Mutations in a minibinder against a BTB domain-containing protein from Mycena rosella

The binder covered a mostly helical, largely nonpolar surface near the C-terminal end of the target sequence, which comes from a BTB domain-containing protein of Mycena rosella.

Target: MTVTDPFVQGSPFDDISADVILRSSDGIDFRVYRVVLSLASPFFKQMFSLPQPVTEPEVPNITVTESALVLDRALRFWYPGAEPVAGETLDEFRDTLEAVILKYDMQFLIPNAKKHLRKHIDQDPLAVYAIACCHRWKDVALEAAKASLRLPLRHFESAVVRSWII

Starting 67-residue minibinder: SSRYKKLKKKAKQFKKLFGDDDDFDDDDESIDKLVNKIKKILRKNAEKLSIEEFIKYFKLYLFFLFL

Predicted complex (target, then binder):
Amino acid sequence: MTVTDPFVQGSPFDDISADVILRSSDGIDFRVYRVVLSLASPFFKQMFSLPQPVTEPEVPNITVTESALVLDRALRFWYPGAEPVAGETLDEFRDTLEAVILKYDMQFLIPNAKKHLRKHIDQDPLAVYAIACCHRWKDVALEAAKASLRLPLRHFESAVVRSWII
Amino acid sequence: SSRYKKLKKKAKQFKKLFGDDDDFDDDDESIDKLVNKIKKILRKNAEKLSIEEFIKYFKLYLFFLFL
Repeated sequence: MTVTDPFVQGSPFDDISADVILRSSDGIDFRVYRVVLSLASPFFKQMFSLPQPVTEPEVPNITVTESALVLDRALRFWYPGAEPVAGETLDEFRDTLEAVILKYDMQFLIPNAKKHLRKHIDQDPLAVYAIACCHRWKDVALEAAKASLRLPLRHFESAVVRSWII
Repeated sequence: SSRYKKLKKKAKQFKKLFGDDDDFDDDDESIDKLVNKIKKILRKNAEKLSIEEFIKYFKLYLFFLFL
């Protein structure tokens, strides 16, 4: 049975059987399973191991710093039964990686994250290079760097200078 | 003019690492020519360098590219 409420995120985050709620910074509830989060994320595993007030009568509600848009993309990258986000840009994927890899410490995602990031190398090698450097993925950084060297210098003449290039 | 001093210093450092016979002239050359020389050296030596060394010098290349 699902919950139909404009303040509850859609499938698969609308399951009434879920045992925890993640509330986005813009007030959208994601109904999810504690065991799934704990297995995927040392961050959540540690969070759920903390003592909780026994007087709370209902499903625990945890406010996170991500907007619903960011949280939805981050969960859909890996959460069981979730459908992939259509048309995700590289900038949006950068936010996804920051959440799932850096904040939530989901190390098991790294091989798939690299695979998806590599798909962007030919279209935007310097952005991929910067993202890979941010995550210390030297293999992807090297691949992206080499790809950028195959482009003519004029390719970069109209490029906006990006402050994240190190 | 401090821009030119930075360019000369970094090009000299780069040239020293690879022992290139092609001189970097002390004359003012266009930034584009310098960037192309550095690009060529990086492509030639990509397999000889460790990943760490390659990325170190690639960052230098980016500095000149967006200068």

At the start, binder helix 2 lay against target L149 and L153, while helix 3 ran from target K138 and L142, past Y129, A145 and L149, to a patch formed by L126, F156, V161 and I165. All structures and outcomes here were computed by structure prediction, and none was measured. A script chose the mutations, and each mutant was built on and compared with the best design so far, called the working design.

Mutant 1. K39I, A46E and F58K were introduced together. Binder K39 had touched target L149 and hydrogen-bonded to the backbone of L149 and L151, A46 had grazed target K146, and F58 had rested on target L126, Y129, A145 and L149. Computed binding went down sharply, and the binder could not be placed reliably. A charge on the nonpolar surface beneath position 58 was a plausible cause, although the other mutations may have contributed.

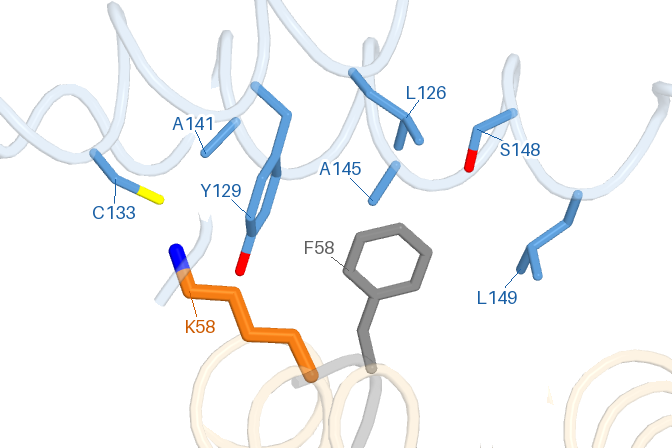
F58K overlaid on the earlier design's pose, with the old side chain gray, the new one orange, and target residues, including L126, Y129, A145 and L149, blue. These views use one predicted model apiece and draw its polar contacts as dashes; some don't hold up in repeat predictions, and the text doesn't count them.

Mutant 2. F58K alone replaced the helix 3 ring that lay on target L126, Y129, A145 and L149. Again computed binding fell steeply, with no dependable model of the complex. This mutation was therefore sufficient for a large loss, probably because lysine gave up the ring's broad packing and carried a charge that is costly to bury.

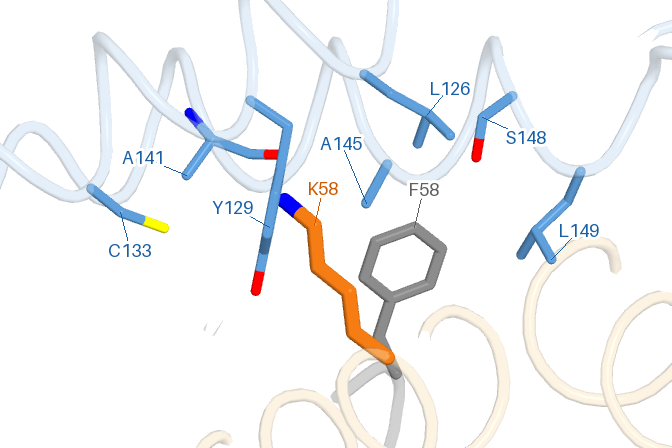
F58K superimposed on the earlier design's pose, among target L126, Y129, A145 and L149.

Mutant 3. L7I changed a helix 1 residue with no lasting target contact, and I55L a helix 3 residue that only brushed target Y129, A141 and L142. Computed binding went up, and both mutations entered the working design. Binder L55 now sat against target K138 and A141, and Y61 reached target L153, while N36 lost target L153 and F66 lost target I165. Leucine's shape may have fitted the surface better, but its effect was not separated from that of L7I.

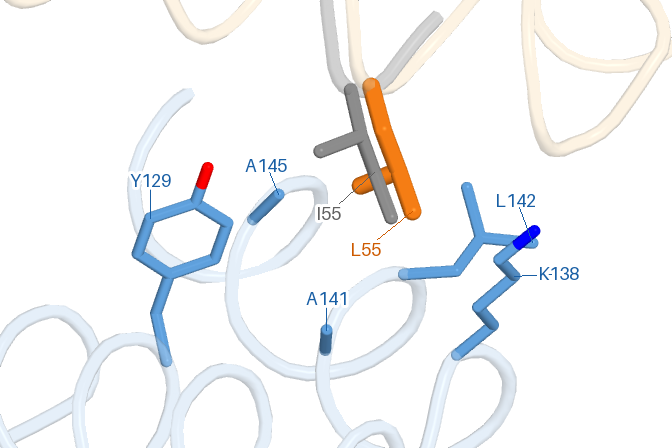
I55L beside target Y129, K138, A141 and L142.

Mutant 4. In helix 2, L42M altered a residue resting on target L149, and E47M one that grazed target K146. The result was a large drop in computed binding. M42 scarcely reached L149 and M47 made no stable target contact, although binder F66 gained target R162 and I165. Looser packing on L149 may have mattered, as may the loss of a negative charge near K146.

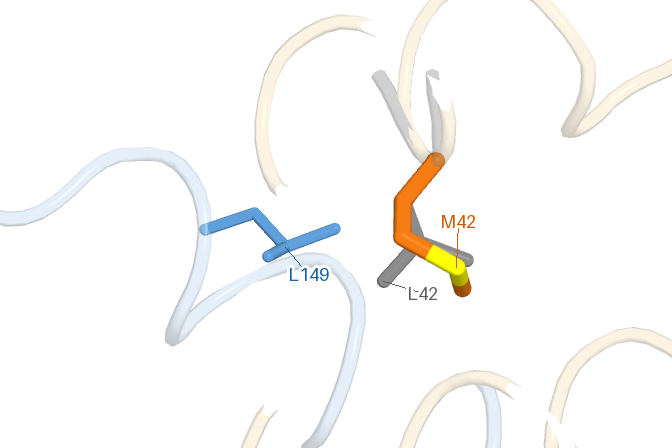
L42M next to target L149.

Mutant 5. D27S and L67V changed loop residues without steady target contacts, and F58Y changed the ring on target L126, Y129, A145 and L149. Computed binding rose, and all three were carried forward. Y58 kept Y129, A145 and L149, left L126, and hydrogen-bonded to target S148. Binder R43 also gained a hydrogen bond to the target L149 backbone, F66 regained target I165, and L62 lost target L126. Tyrosine plausibly helped by adding a polar bond while preserving aromatic packing, though the loop mutations could have shared in the gain.

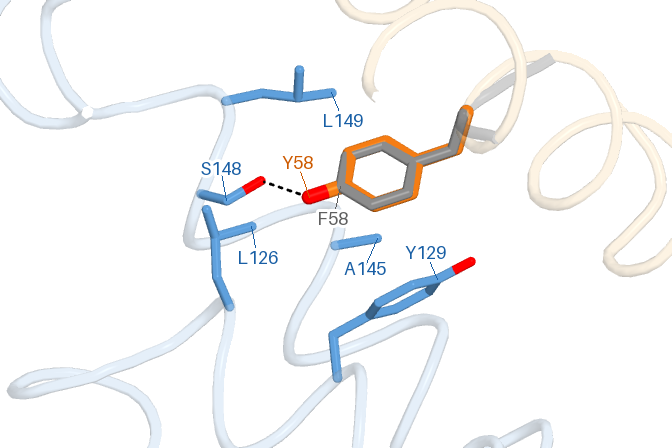
F58Y with target L126, Y129, A145, S148 and L149.

Mutant 6. Y61L replaced a helix 3 tyrosine that spanned target L149 and L153. Computed binding went far down. L61 made only glancing contact with L149; elsewhere, binder D32 met target L153, L62 met target F156, and F66 lost target L126. Leucine was apparently too short to cover the same surface as the ring.

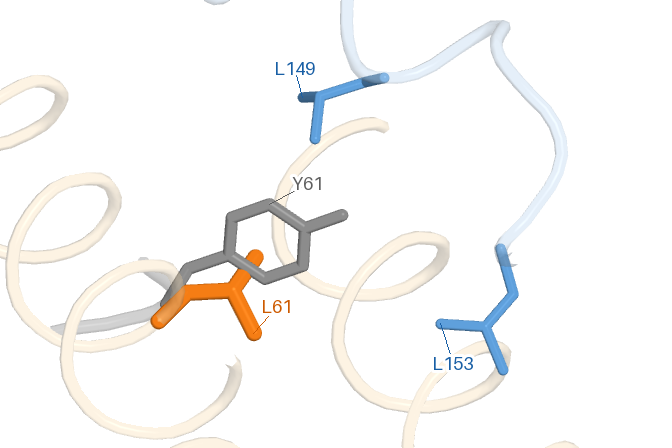
Y61L facing target L149 and L153.

Mutant 7. K39D reversed the charge of a helix 2 residue that lay along target L149 and L153 and hydrogen-bonded to the L151 backbone. This lowered computed binding. D39 hardly touched L149, binder V35 and Y61 both lost target L153, and F54 lost target L149, although L55 and L62 gained target L142 and L126, respectively. Aspartate lacks lysine's reach and its hydrogen-bond donor, which probably accounted for the loss.

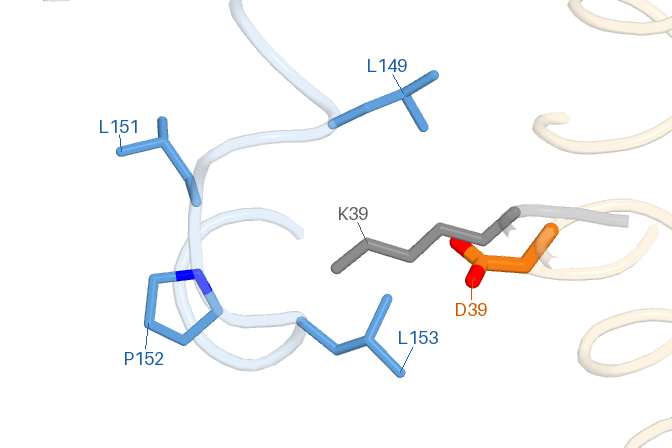
K39D near target L149, L151, P152 and L153.

Mutant 8. N36H, R43H and F54L were combined. Binder N36 had skimmed target L153, R43 had held target L149 through packing and a backbone hydrogen bond, and F54 had covered target L142, K146 and L149. Computed binding dropped greatly, and no trustworthy bound arrangement emerged. Shorter side chains at 43 and 54 may have uncovered L149, but no single mutation could be blamed.

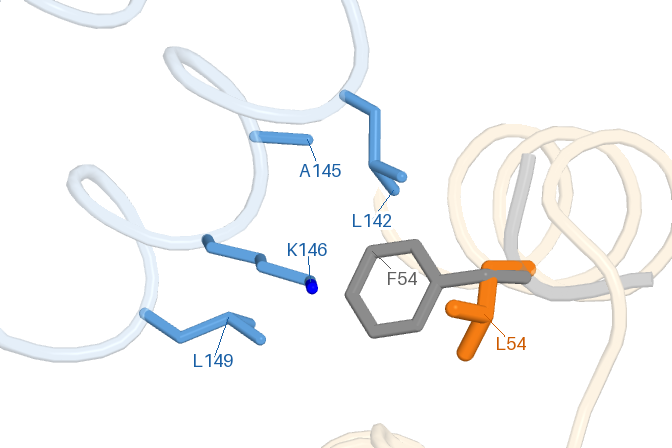
F54L with target L142, A145, K146 and L149.

Mutant 9. N36V, R43F and F54V altered the same binder residues, the first near target L153, the second on L149 and the third across L142, K146 and L149. A steep fall in computed binding followed. V36 stayed marginal, and F43 lay on target L149 and R150 without the hydrogen bond. V54 kept only target L142, which binder L55 also reached. The lost bond and the smaller side chain at 54 were both likely contributors.

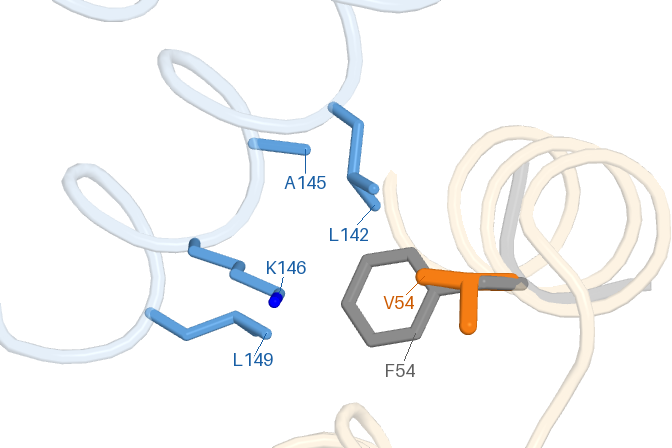
F54V opposite target L142, A145, K146 and L149.

Mutant 10. Y58E and K59S changed neighbours in helix 3. Y58 had contacted target Y129, A145, S148 and L149, whereas K59 had only grazed Y129. Computed binding went down heavily, leaving the binder's position uncertain. As with lysine at 58, exchanging a ring for a charge probably suited this nonpolar site poorly, though K59S was not tested alone.

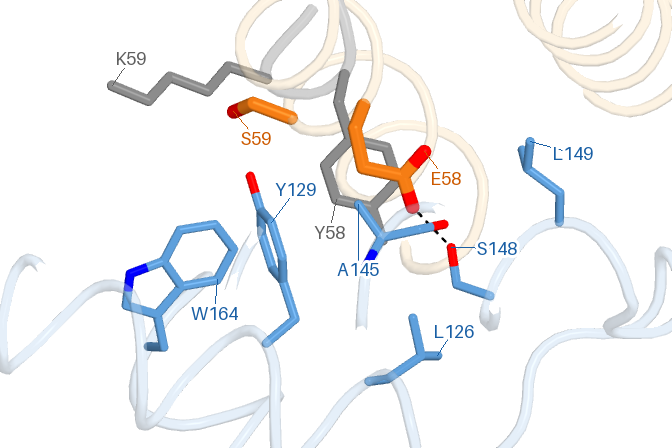
Y58E and K59S with target residues including Y129, A145, S148 and L149.

Mutant 11. E52D shortened the helix 3 residue that formed a salt bridge with target K138. Computed binding was essentially unchanged, and the mutation was not kept. D52 preserved the bridge, suggesting that the flexible lysine could accommodate either acid.

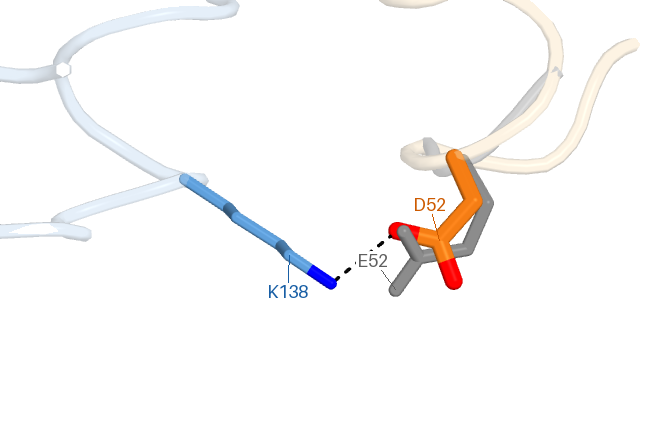
E52D beside target K138.

Mutant 12. F54H, Y58I and F66M changed three rings of helix 3. F54 had lain on target L142, K146 and L149; Y58 on Y129, A145 and L149, with a bond to S148; and F66 on L126, F156, V161, R162 and I165. Computed binding declined sharply, and the model found no convincing placement. Lost aromatic packing was a reasonable explanation, with each position's share unknown.

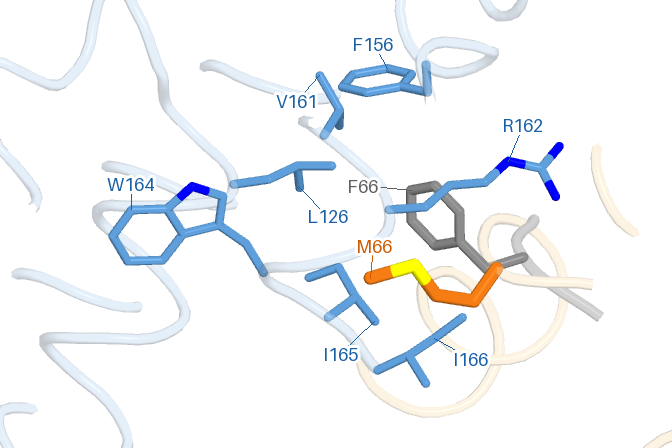
F66M overlaid on the earlier design's pose, near target L126, F156, V161, R162 and I165.

Mutant 13. L62M changed a residue touching target Y129, and F66E the ring seated among target L126, F156, V161, R162 and I165. Together they brought computed binding far down. M62 shifted to target L126, E66 merely brushed V161 and I165, and binder Y61 lost target L153. A carboxylate was probably a poor match for this mostly hydrophobic patch, although L62M may also have cost something.

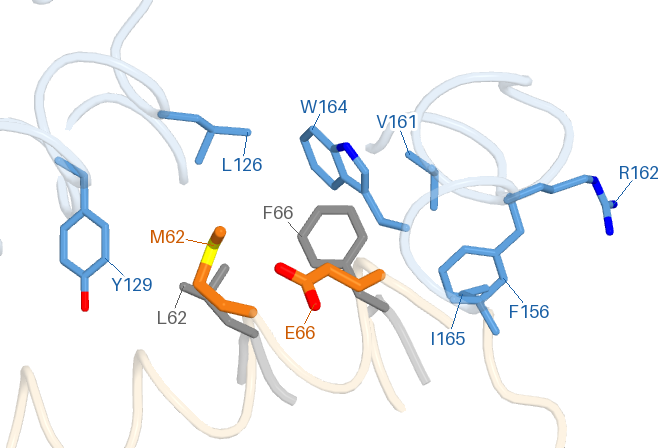
F66E and L62M with target L126, Y129, F156, V161, R162 and I165.

Mutant 14. A46W enlarged a helix 2 residue that barely reached target K146, and L55E replaced the leucine against target K138 and A141. Computed binding went down. W46 lay on target K146 and L149, and E55 formed a salt bridge with K138 while binder E52 lost its own. Binder I51 lost target L142, and F54 exchanged target K146 for A145. The new contacts seemed to displace existing ones rather than add to them.

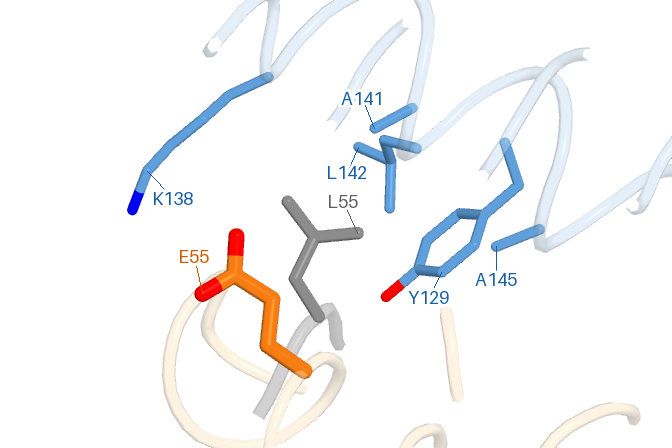
L55E among target Y129, K138, A141 and L142.

Mutant 15. Y58H, Y61I and F66Y were made in helix 3. Y58 had engaged target Y129, A145, S148 and L149, Y61 had covered target L149 and L153, and F66 had occupied the patch around target F156 and V161. There was a large decrease in computed binding, with no reliable complex to inspect. More polar rings at 58 and 66 may have hurt, and removing the ring at 61 had already been costly in mutant 6.

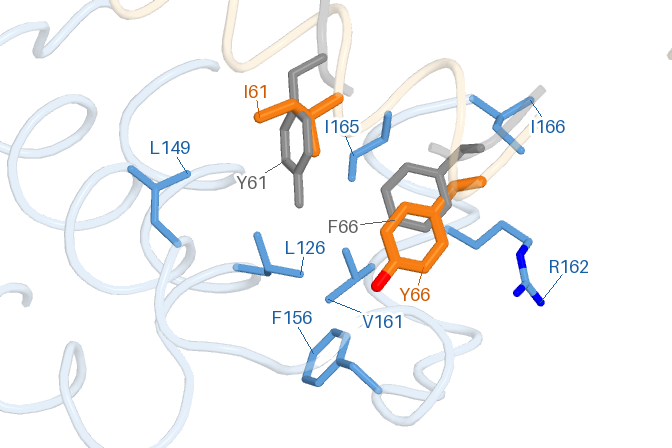
F66Y and Y61I with target L126, L149, F156, V161 and I165.

Mutant 16. R43M, E52D and Y58R came together. Binder R43 had bonded to the target L149 backbone, E52 had paired with target K138, and Y58 had met target Y129, A145, S148 and L149. Computed binding fell a long way, and the binding mode was left unresolved. Because E52D alone had been neutral, the likelier causes were the charge at 58 and the loss of the hydrogen-bond donor at 43.

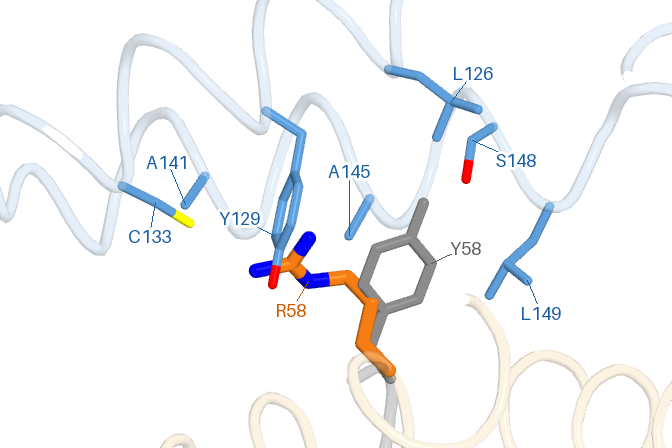
Y58R superimposed on the earlier design's pose, with target Y129, A145, S148 and L149.

Mutant 17. A11I enlarged a helix 1 residue that had no persistent contact with the target. Computed binding went up, and the mutation joined the working design. I11 made no such contact either, so the interface did not explain the gain. Better packing within the binder was one possibility.

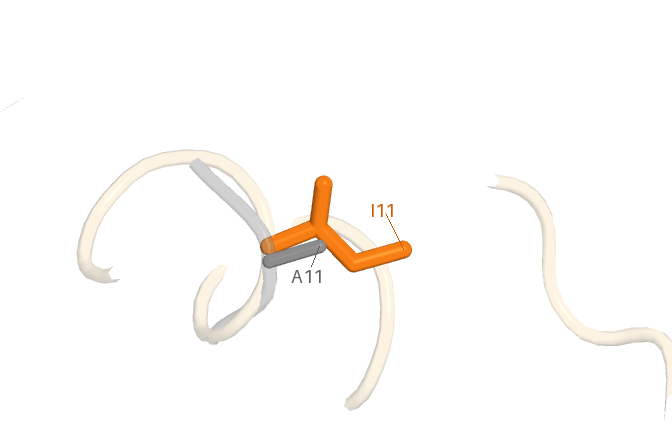
A11I, with no target residue near enough to be drawn.

Mutant 18. K39A truncated the lysine that lay on target L149 and bonded to the L151 backbone, and E52D shortened the partner of target K138. Computed binding decreased. D52 retained the salt bridge, whereas A39 lost the hydrogen bond and only grazed L149. Given mutants 7 and 11, removal of the lysine was the more probable cause.

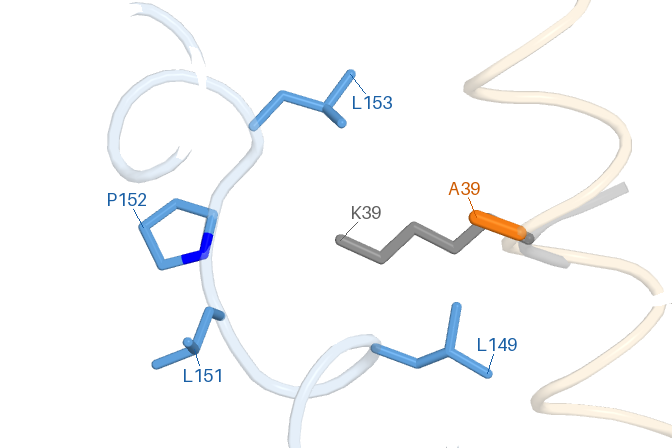
K39A near target L149, L151, P152 and L153.

Mutant 19. K16E, in helix 1, was combined with K39A and E52D. Binder K16 had no regular target contact, K39 had engaged target L149 and L151, and E52 had paired with target K138. Computed binding stayed about level, and the working design was retained. A39 and D52 behaved as in mutant 18, and E16 formed no lasting target contact. K16E thus appeared to offset the earlier loss, for reasons the contacts did not reveal.

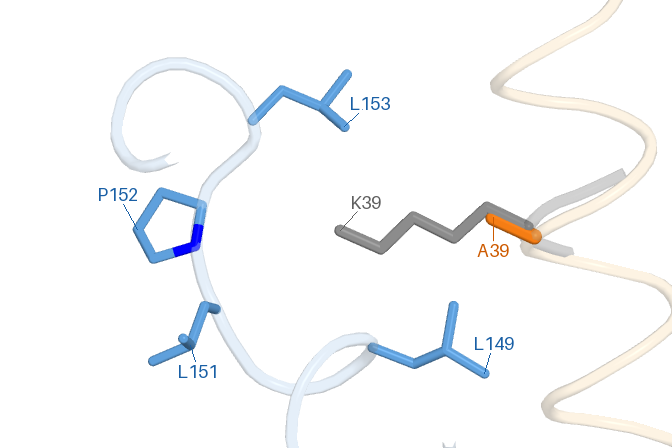
K39A alongside target L149, L151, P152 and L153.

The best design overall was mutant 17, which carried L7I, A11I, D27S, I55L, F58Y and L67V. Its computed binding was far above that of the starting design, and its interface was predicted with confidence.

Final design: SSRYKKIKKKIKQFKKLFGDDDDFDDSDESIDKLVNKIKKILRKNAEKLSIEEFLKYYKLYLFFLFV

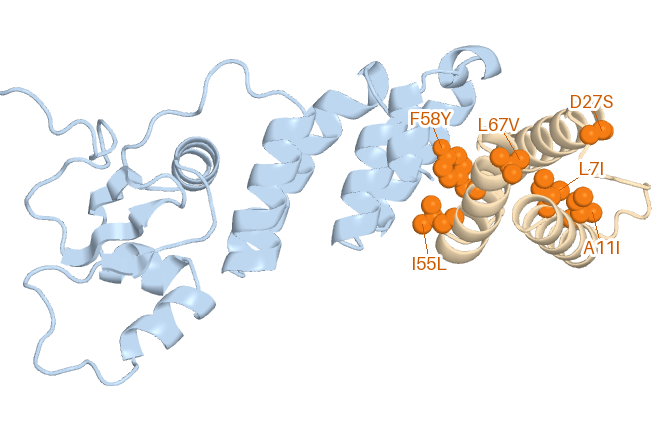
The final complex, with the target pale blue, the binder pale orange, and side chains that differ from the start as orange spheres.

Against this target, the predictions favored a row of aromatic side chains on binder helix 3: F54 over target L142, K146 and L149; Y58 on target Y129, A145 and L149, with a hydrogen bond to S148; Y61 on target L149; and F66 in the patch around target L126, F156, V161 and I165. Single mutations supported the rings at 58 and 61, while the evidence for 54 and 66 came only from combinations. Nonpolar I51, L55, L62 and L65 completed this face of the binder, and either glutamate or aspartate at 52 paired with target K138.

On helix 2, the favored design placed V35 on target L153 and L42 on target L149, with the long hydrogen-bond donors K39 and R43 reaching the target backbone at L151 and L149. Alanine at 39 was tolerated only alongside K16E. Away from the interface, isoleucine was preferred to alanine at binder position 11. The predictions argued most clearly against a charge at 58 or a smaller, non-aromatic residue at 61 and, less directly, against shrinking 54 or placing an acid at 55 or 66. Aspartate at 39 also lowered computed binding on its own.